The starting design was a 66-residue minibinder with three helices, set against a nuclear transport factor 2 family protein from Sneathiella.

Target sequence: MKATPSEETCKQYISFFENLSPETVSDLDQLTTENLYFEDPFNRLQSRSKVIELFSTMFDHLEKPKFSVNTVFWDDEKQSAVLKWEFDATSKKLGAVHIRGVSELLFNENGLIHTHVDYWDSSLYFFEKIPVLGTLIRWIKRPLRLS

Starting binder: DSELEEFLEEVAENPEEAAELIFQLDMMIDAVKLNADDFSEDEFRETISDLEEIKKEFLKMYEESR

In silico complex, binder last:
């Protein structure tokens, strides 16, 4: 069975994340649109270059970050994929970090990823209630805007 | 804030939770820095300062709980 452009990009994206390193982060350019929308519990970015910068900063705090994609769910009608993954790393300050999550990916007609939304368990629900962090919380939860 | 302090103390008792919390605080700090233009200068400095203070207070609690 022949892979579609979106299926081929998804396979390469999984490989990109499973082999993430400081030297390969810019390979995101090959798989995504320039105005890539990226969202996770703390970030809402509408720029591939900012997403590359975000991924690069991970190495400032973590050693040996490793994504393992365990399951891929594909939706032909919506041109989307959902990845179930685990993330393991070592905090430079404290030790082992382990996170489980899900990524929603949306592809354009050429097979490039234009939307990547990460869902993983965070302490955001607690931080929402801390008055001193009000400005940060409002910023994290800002509505998506089209420029 | 006593609710914040109670939360941090609870997390400090578990090394895995502590590592995850520091990771999350670092991610929040990095997100603010990456998007500095979304903040006024005063908002930016206050937000970074508050996050760094929380992180510093937590690390102190973590070391004391060992």
């Amino acid at each position: 069975m022949k892979a579609t452009p979106s299926e081929e990009t998804c396979k390469q994206y999984i490989s990109f994340f499973e082999n993430l390193s400081p030297e390969t982060v810019s390979d995101l350019d090959q798989l995504t649109t320039e105005n890539l929308y990226f969202e996770d519990p703390f970030n809402r970015l509408q720029s591939r270059s900012k997403v590359i910068e975000l991924f690069s900063t991970m190495f400032d705090h973590l050693e040996k970050p490793k994504f393992s994609v365990n399951t891929v769910f594909w939706d032909d009608e919506k041109q989307s994929a959902v990845l179930k993954w685990e993330f393991d790393a070592t905090s430079k300050k404290l030790g082992a970090v382990h996170i489980r999550g899900v990524s929603e990916l949306l592809f354009n007609e050429n097979g490039l990823i234009h939307t990547h939304v990460d869902y993983w368990d965070s302490s955001l629900y607690f931080f929402e209630k801390i008055p001193v962090l009000g400005t940060l919380i409002r910023w994290i939860k800002r509505p998506l805007r089209l420029s | 804030d006593s609710e914040l302090e109670e939360f941090l103390e609870e997390v400090a008792e578990n090394p895995e939770e502590a590592a995850e919390l520091i990771f999350q605080l670092d991610m929040m700090i990095d997100a603010v820095k990456l998007n500095a233009d979304d903040f006024s200068e005063d908002e930016f400095r206050e937000t970074i300062s508050d996050l760094e203070e929380i992180k510093k207070e937590f690390l102190k609690m973590y070391e004391e709980s060992r």

The binder's second helix made most of the contacts, laying Phe23, Gln24, Met27 and Met28 against a largely hydrophobic target surface that included Phe42, Ile99, Trp120 and Phe127. The following loop covered target Trp139, the first helix rested on target Phe126, and the third reached target Leu94, Leu133 and Leu136. All structures and effects described here were computed, with each prediction judged at the interface, and none was measured.

## Variant 1: the N-terminus

Changing aspartate 1 to proline left predicted binding essentially unchanged. The aspartate had only grazed target Pro131, and the proline made no lasting contact, so little seemed to be at stake. The starting design remained the reference, the best so far and the basis for the next change.

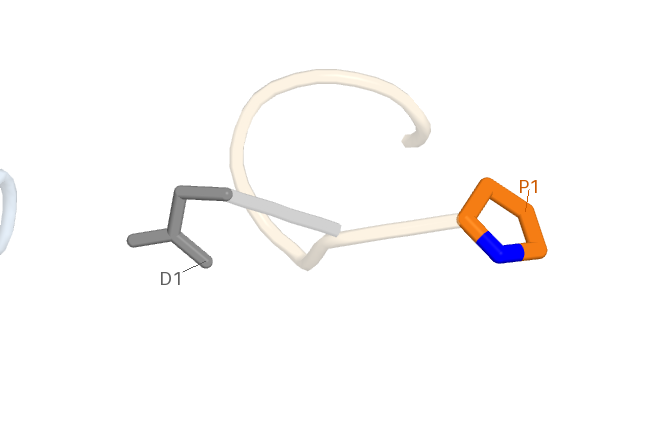
Aspartate 1 to proline, with the old binder overlaid on the new pose, the old side chain gray and the new orange; target residues, blue in the close-ups, are too distant to appear here. Throughout, dashed lines are the polar contacts of just the one model drawn; some don't hold up in repeat predictions, and the text doesn't count them.

## Variant 2: position 34

Leucine 34 to isoleucine was predicted to strengthen binding. At this end of the second helix, isoleucine kept the packing against target Lys50, Glu53 and Leu54 but gave up Leu45. Elsewhere, binder Glu3 gained a salt bridge to target Lys129, and binder Gln24 another hydrogen bond to target Ser123. The differently branched side chain may have let the binder settle better. This variant became the reference.

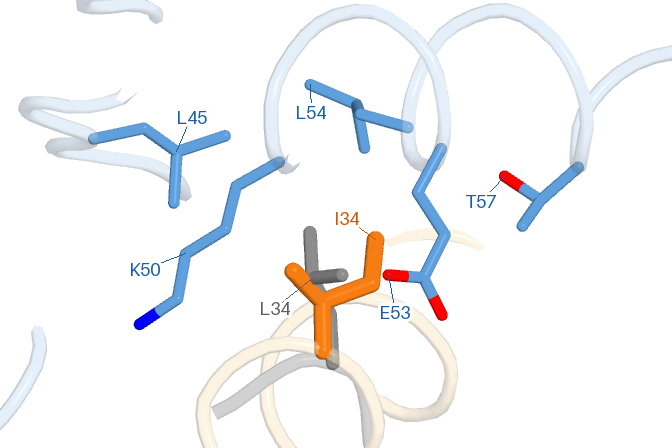
Leucine 34 to isoleucine, with target Leu45, Lys50, Glu53, Leu54 and Thr57.

## Variant 3: position 7

Phenylalanine 7 to lysine scored below the reference and was dropped. Both side chains lay against target Phe126, but a flexible, charged chain was probably a poorer partner for that ring than another aromatic.

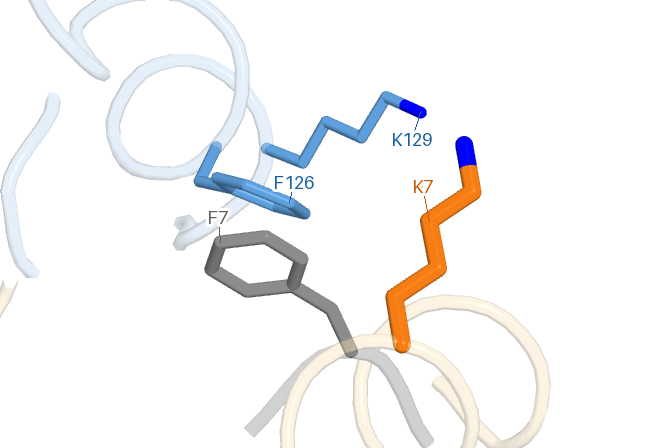
Phenylalanine 7 to lysine, with target Phe126 and Lys129.

## Variant 4: position 38

Aspartate 38 to valine was predicted to weaken binding sharply. In the loop after the second helix, the aspartate had both leaned on target Trp139 and hydrogen-bonded to it. Valine kept only the packing, which suggested that the polar interaction mattered. The aspartate stayed.

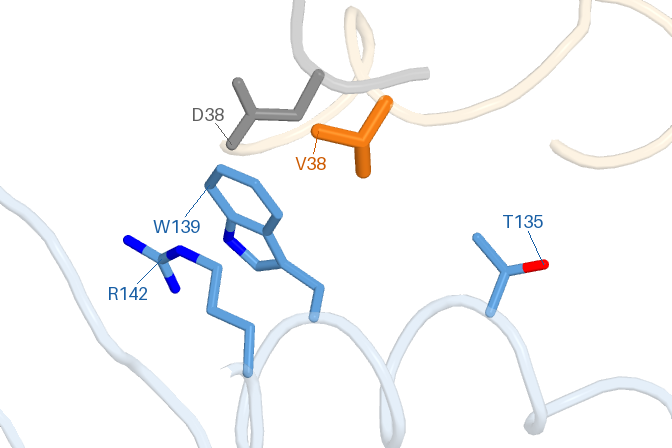
Aspartate 38 to valine, with target Thr135, Trp139 and Arg142.

## Variant 5: positions 24 and 30

Together, glutamine 24 to tyrosine and aspartate 30 to tyrosine scored far below the reference and were discarded. The complex could not be modelled reliably. The glutamine had sat against target Phe42, Trp120 and Ser122 while hydrogen-bonding to Ser123, and the aspartate had hydrogen-bonded to target Thr57 and His61. Bulky rings may have disrupted these polar contacts, though the two effects could not be separated.

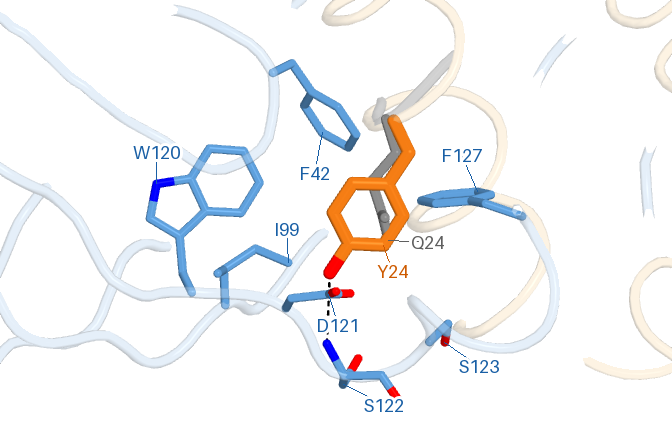
Glutamine 24 to tyrosine, with target residues including Phe42, Trp120, Ser122 and Ser123.

## Variant 6: position 26

A large loss of predicted binding followed from changing aspartate 26 to leucine, and the reference stood. Either residue touched target His61 from the second helix, so the local contacts did not explain the drop. A carboxylate may suit the histidine better, and the distant salt bridge from binder Glu3 to target Lys129 also disappeared.

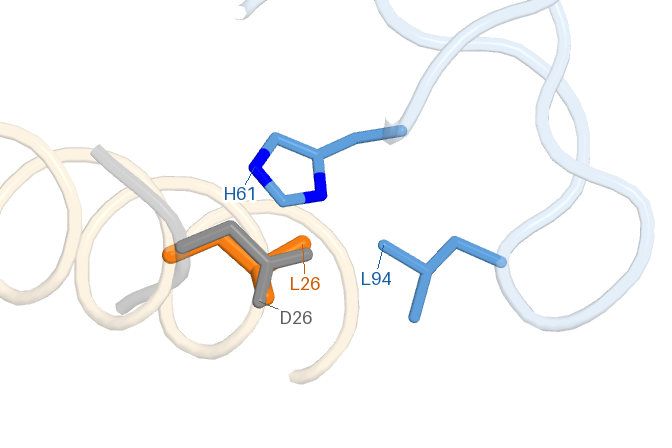
Aspartate 26 to leucine, with target His61 and Leu94.

## Variant 7: position 20

Glutamate 20 to asparagine scored above the reference and replaced it. Early in the second helix, the glutamate had brushed target Val97 and His98, and asparagine added only a light touch on Ile99. A shorter, neutral side chain may have fitted more easily beside this strand. The gain could also have been indirect, since binder Leu8 now met target Phe126 and binder Asp38 formed a salt bridge with target Arg142.

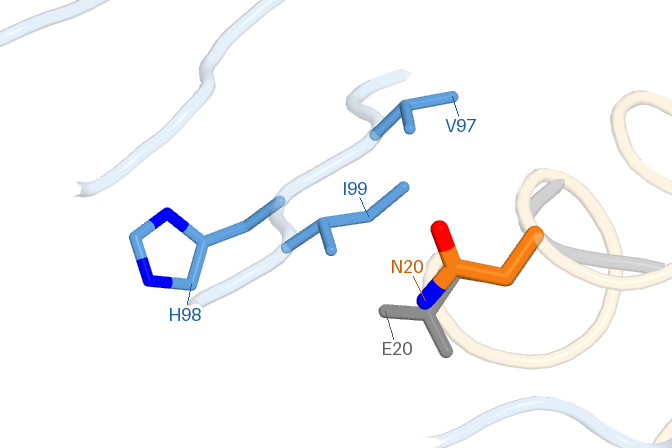
Glutamate 20 to asparagine, with target Val97, His98 and Ile99.

## Variant 8: positions 4 and 26

Leucine 4 to isoleucine, combined with aspartate 26 to glutamate, was predicted to strengthen binding. In the first helix, isoleucine reached target Ile130 as well as Phe126, where the reference's leucine had met only Phe126. Glutamate kept an acidic group beside target His61, which binder Phe23 now also touched. Neither change could be credited alone, and both passed into the new reference.

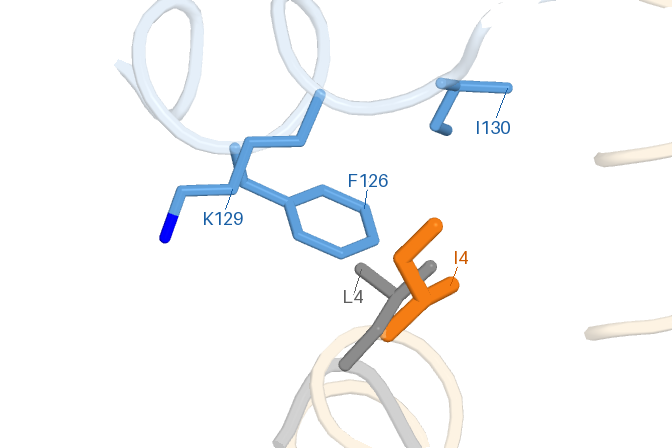
Leucine 4 to isoleucine, with target Phe126, Lys129 and Ile130.

## Variant 9: positions 19 and 32

With alanine 19 to tryptophan and valine 32 to leucine, the design fell far below the reference and had no dependable pose. The alanine had rested on target Leu94, while the valine had scarcely reached target Leu136. Both changes added bulk to the second helix, so crowding was plausible at either site. Neither was kept.

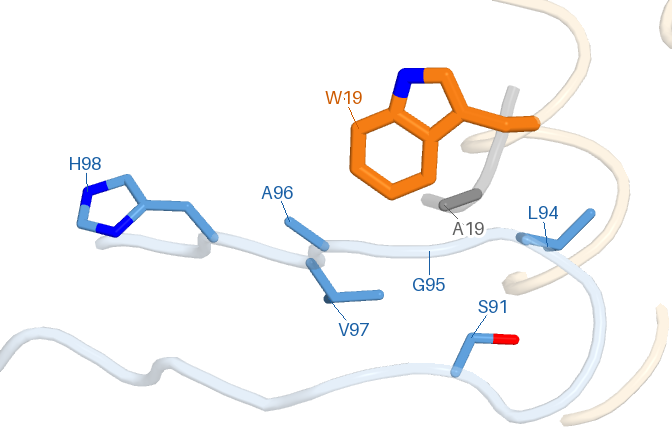
Alanine 19 to tryptophan, with target Ser91 and the stretch from Leu94 to His98.

## Variant 10: positions 24 and 28

Glutamine 24 to phenylalanine with methionine 28 to alanine was predicted to weaken binding greatly. The ring added contact with target Ile99 but could not hydrogen-bond to the backbone of Ser123. Methionine had spanned target Phe42, Phe127, Leu136 and Ile140, whereas alanine reached only Phe42. Either loss could have been costly, and the pair was dropped.

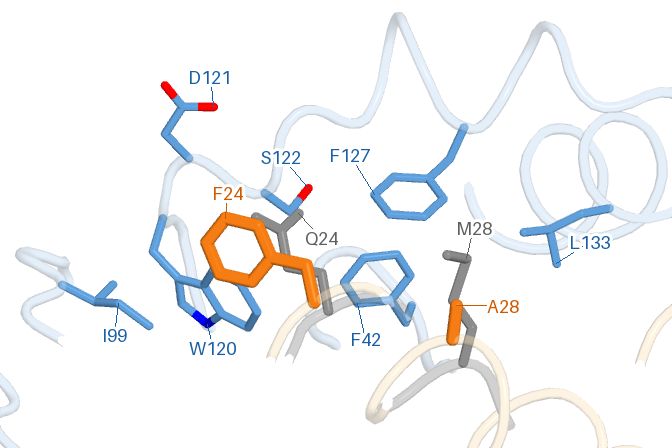
Glutamine 24 to phenylalanine and methionine 28 to alanine, with target residues including Phe42, Ile99, Trp120 and Phe127.

## Variant 11: positions 31 and 34

Alanine 31 to lysine and isoleucine 34 to phenylalanine together scored far below the reference, which was retained. The binder's placement became uncertain. A long, charged side chain may have been awkward where alanine had met target Trp139, or the ring too large for the isoleucine's place against target Lys50, Glu53 and Leu54.

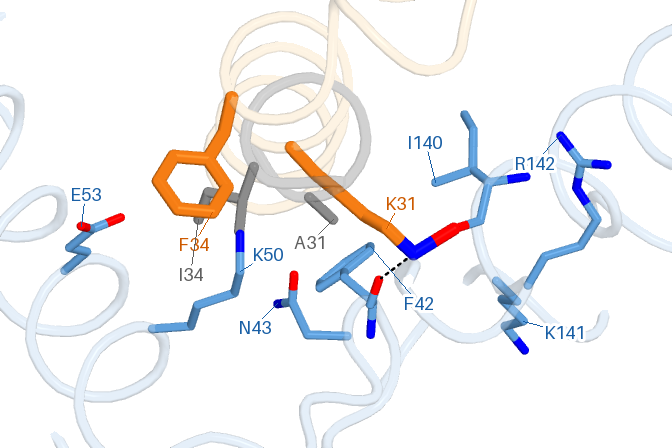
Alanine 31 to lysine and isoleucine 34 to phenylalanine, with target residues including Phe42, Lys50, Glu53 and Arg142.

## Variant 12: positions 7 and 24

Predicted binding weakened when phenylalanine 7 to methionine was paired with glutamine 24 to tyrosine. Methionine still touched target Phe126. Tyrosine added packing against target Ile99 and traded the backbone hydrogen bond with Ser123 for one with Asp121. It could evidently be accommodated in the model, but the pair did not pay and was set aside.

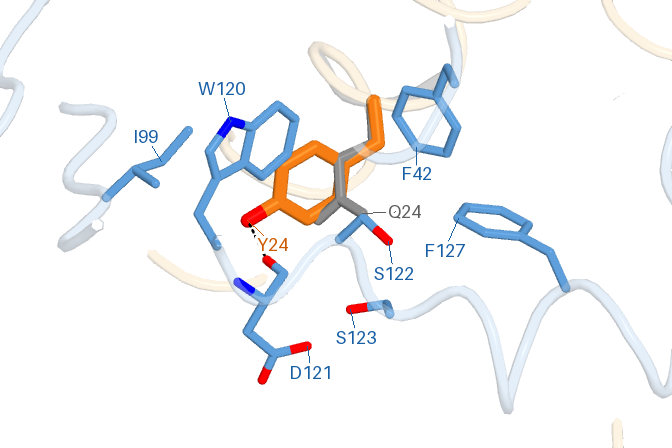
Glutamine 24 to tyrosine, with target residues including Ile99, Trp120, Asp121 and Ser123.

## Variant 13: positions 21 and 34

Leucine 21 to threonine plus isoleucine 34 to asparagine scored far below the reference, yielding no trustworthy complex. The leucine had covered target Phe127, and the isoleucine target Leu54 and its neighbours. Making both polar probably removed useful hydrophobic contact, in unknown shares. The reference was unchanged.

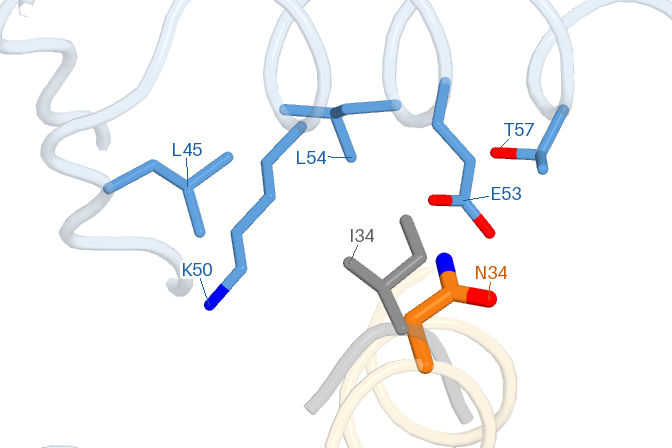
Isoleucine 34 to asparagine, with target Leu45, Lys50, Glu53, Leu54 and Thr57.

## Variant 14: position 27

Methionine 27 to aspartate was predicted to weaken binding severely. From the middle of the second helix, methionine had packed against target Phe42 and Trp120. Aspartate lost that packing and brought a negative charge close to target Asp40, probably adding repulsion. The methionine stayed.

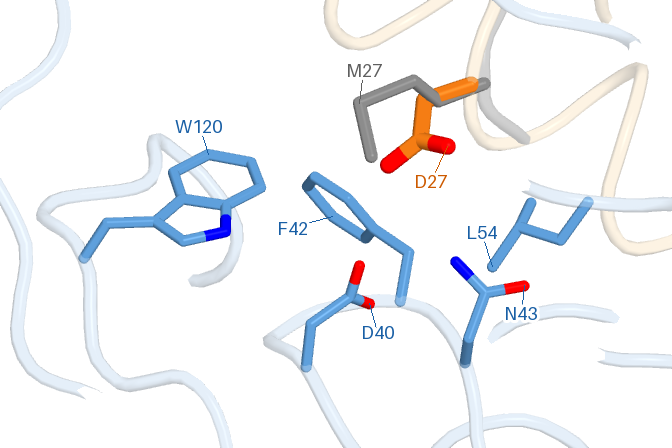
Methionine 27 to aspartate, with target residues including Asp40, Phe42 and Trp120.

## Variant 15: positions 24 and 31

The combination of glutamine 24 to phenylalanine and alanine 31 to glycine scored below the reference. The hydrogen bond to target Ser123 was lost, and glycine, which tends to loosen helices, gave up the contact with target Trp139. The pose shifted, moving binder Ile4 off target Phe126 and Ile130. Either change could have contributed, and neither was carried forward.

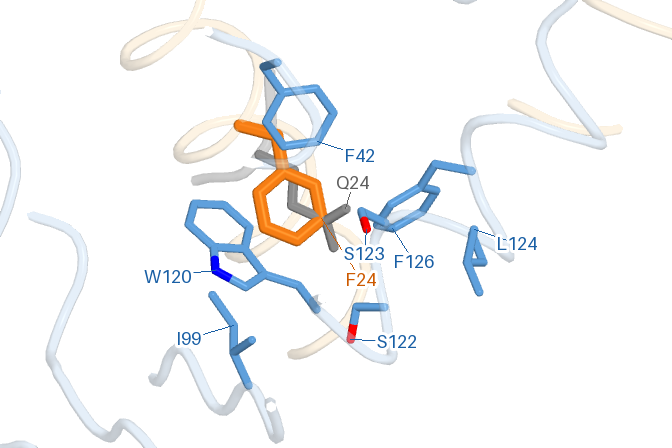
Glutamine 24 to phenylalanine, with target residues including Phe42, Trp120, Ser123 and Phe126.

## Variant 16: position 26

Glutamate 26 to leucine scored far below the reference and was not kept. Leucine still touched target His61, but binder Phe23 no longer did, and binder Ile4 and Leu8 left target Phe126. As with the earlier leucine here, the result suggested a preference for an acidic side chain, without a clear local explanation.

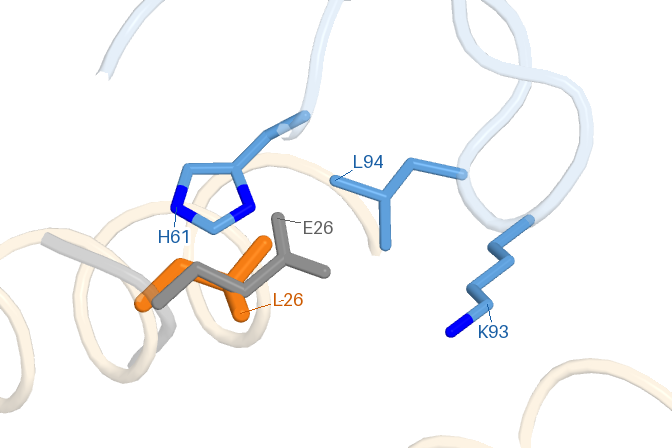
Glutamate 26 to leucine, with target His61, Lys93 and Leu94.

## What the predictions favor

The best design was variant 8, carrying leucine 4 to isoleucine, glutamate 20 to asparagine, aspartate 26 to glutamate and leucine 34 to isoleucine. It scored far above the start, with a confidently predicted interface.

Final binder: DSEIEEFLEEVAENPEEAANLIFQLEMMIDAVKINADDFSEDEFRETISDLEEIKKEFLKMYEESR

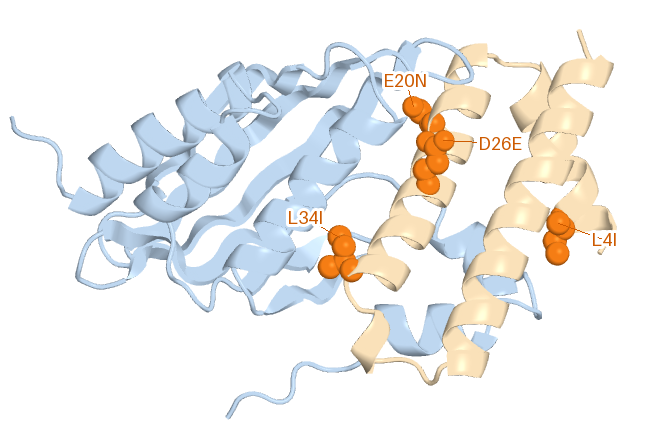
The final complex, with the target pale blue, the binder pale orange and the side chains that differ from the start as orange spheres.

The predictions favored a binder with hydrophobic side chains over the target's aromatic residues: Met27 against target Phe42 and Trp120, Phe7 against target Phe126, and Ile34 in preference to leucine beside target Leu54. Binder Ile4, Leu21 and Met28 extended this cover, though they were only tested in paired changes.

Polar residues were favored around that core: an acid at binder position 26 beside target His61, Asp38 bonded to target Trp139, and Asn20, which in the final model hydrogen-bonded to the backbone of target His98. Binder Gln24 and Asp30 supplied further hydrogen bonds, and every variant with an aromatic at 24 lost ground, always alongside a second change.

The clearest things to avoid were aspartate at binder position 27, lysine at 7, leucine at 26 and valine at 38. On evidence from pairs alone, the predictions also favored leaving the small alanines at 19 and 31 in place.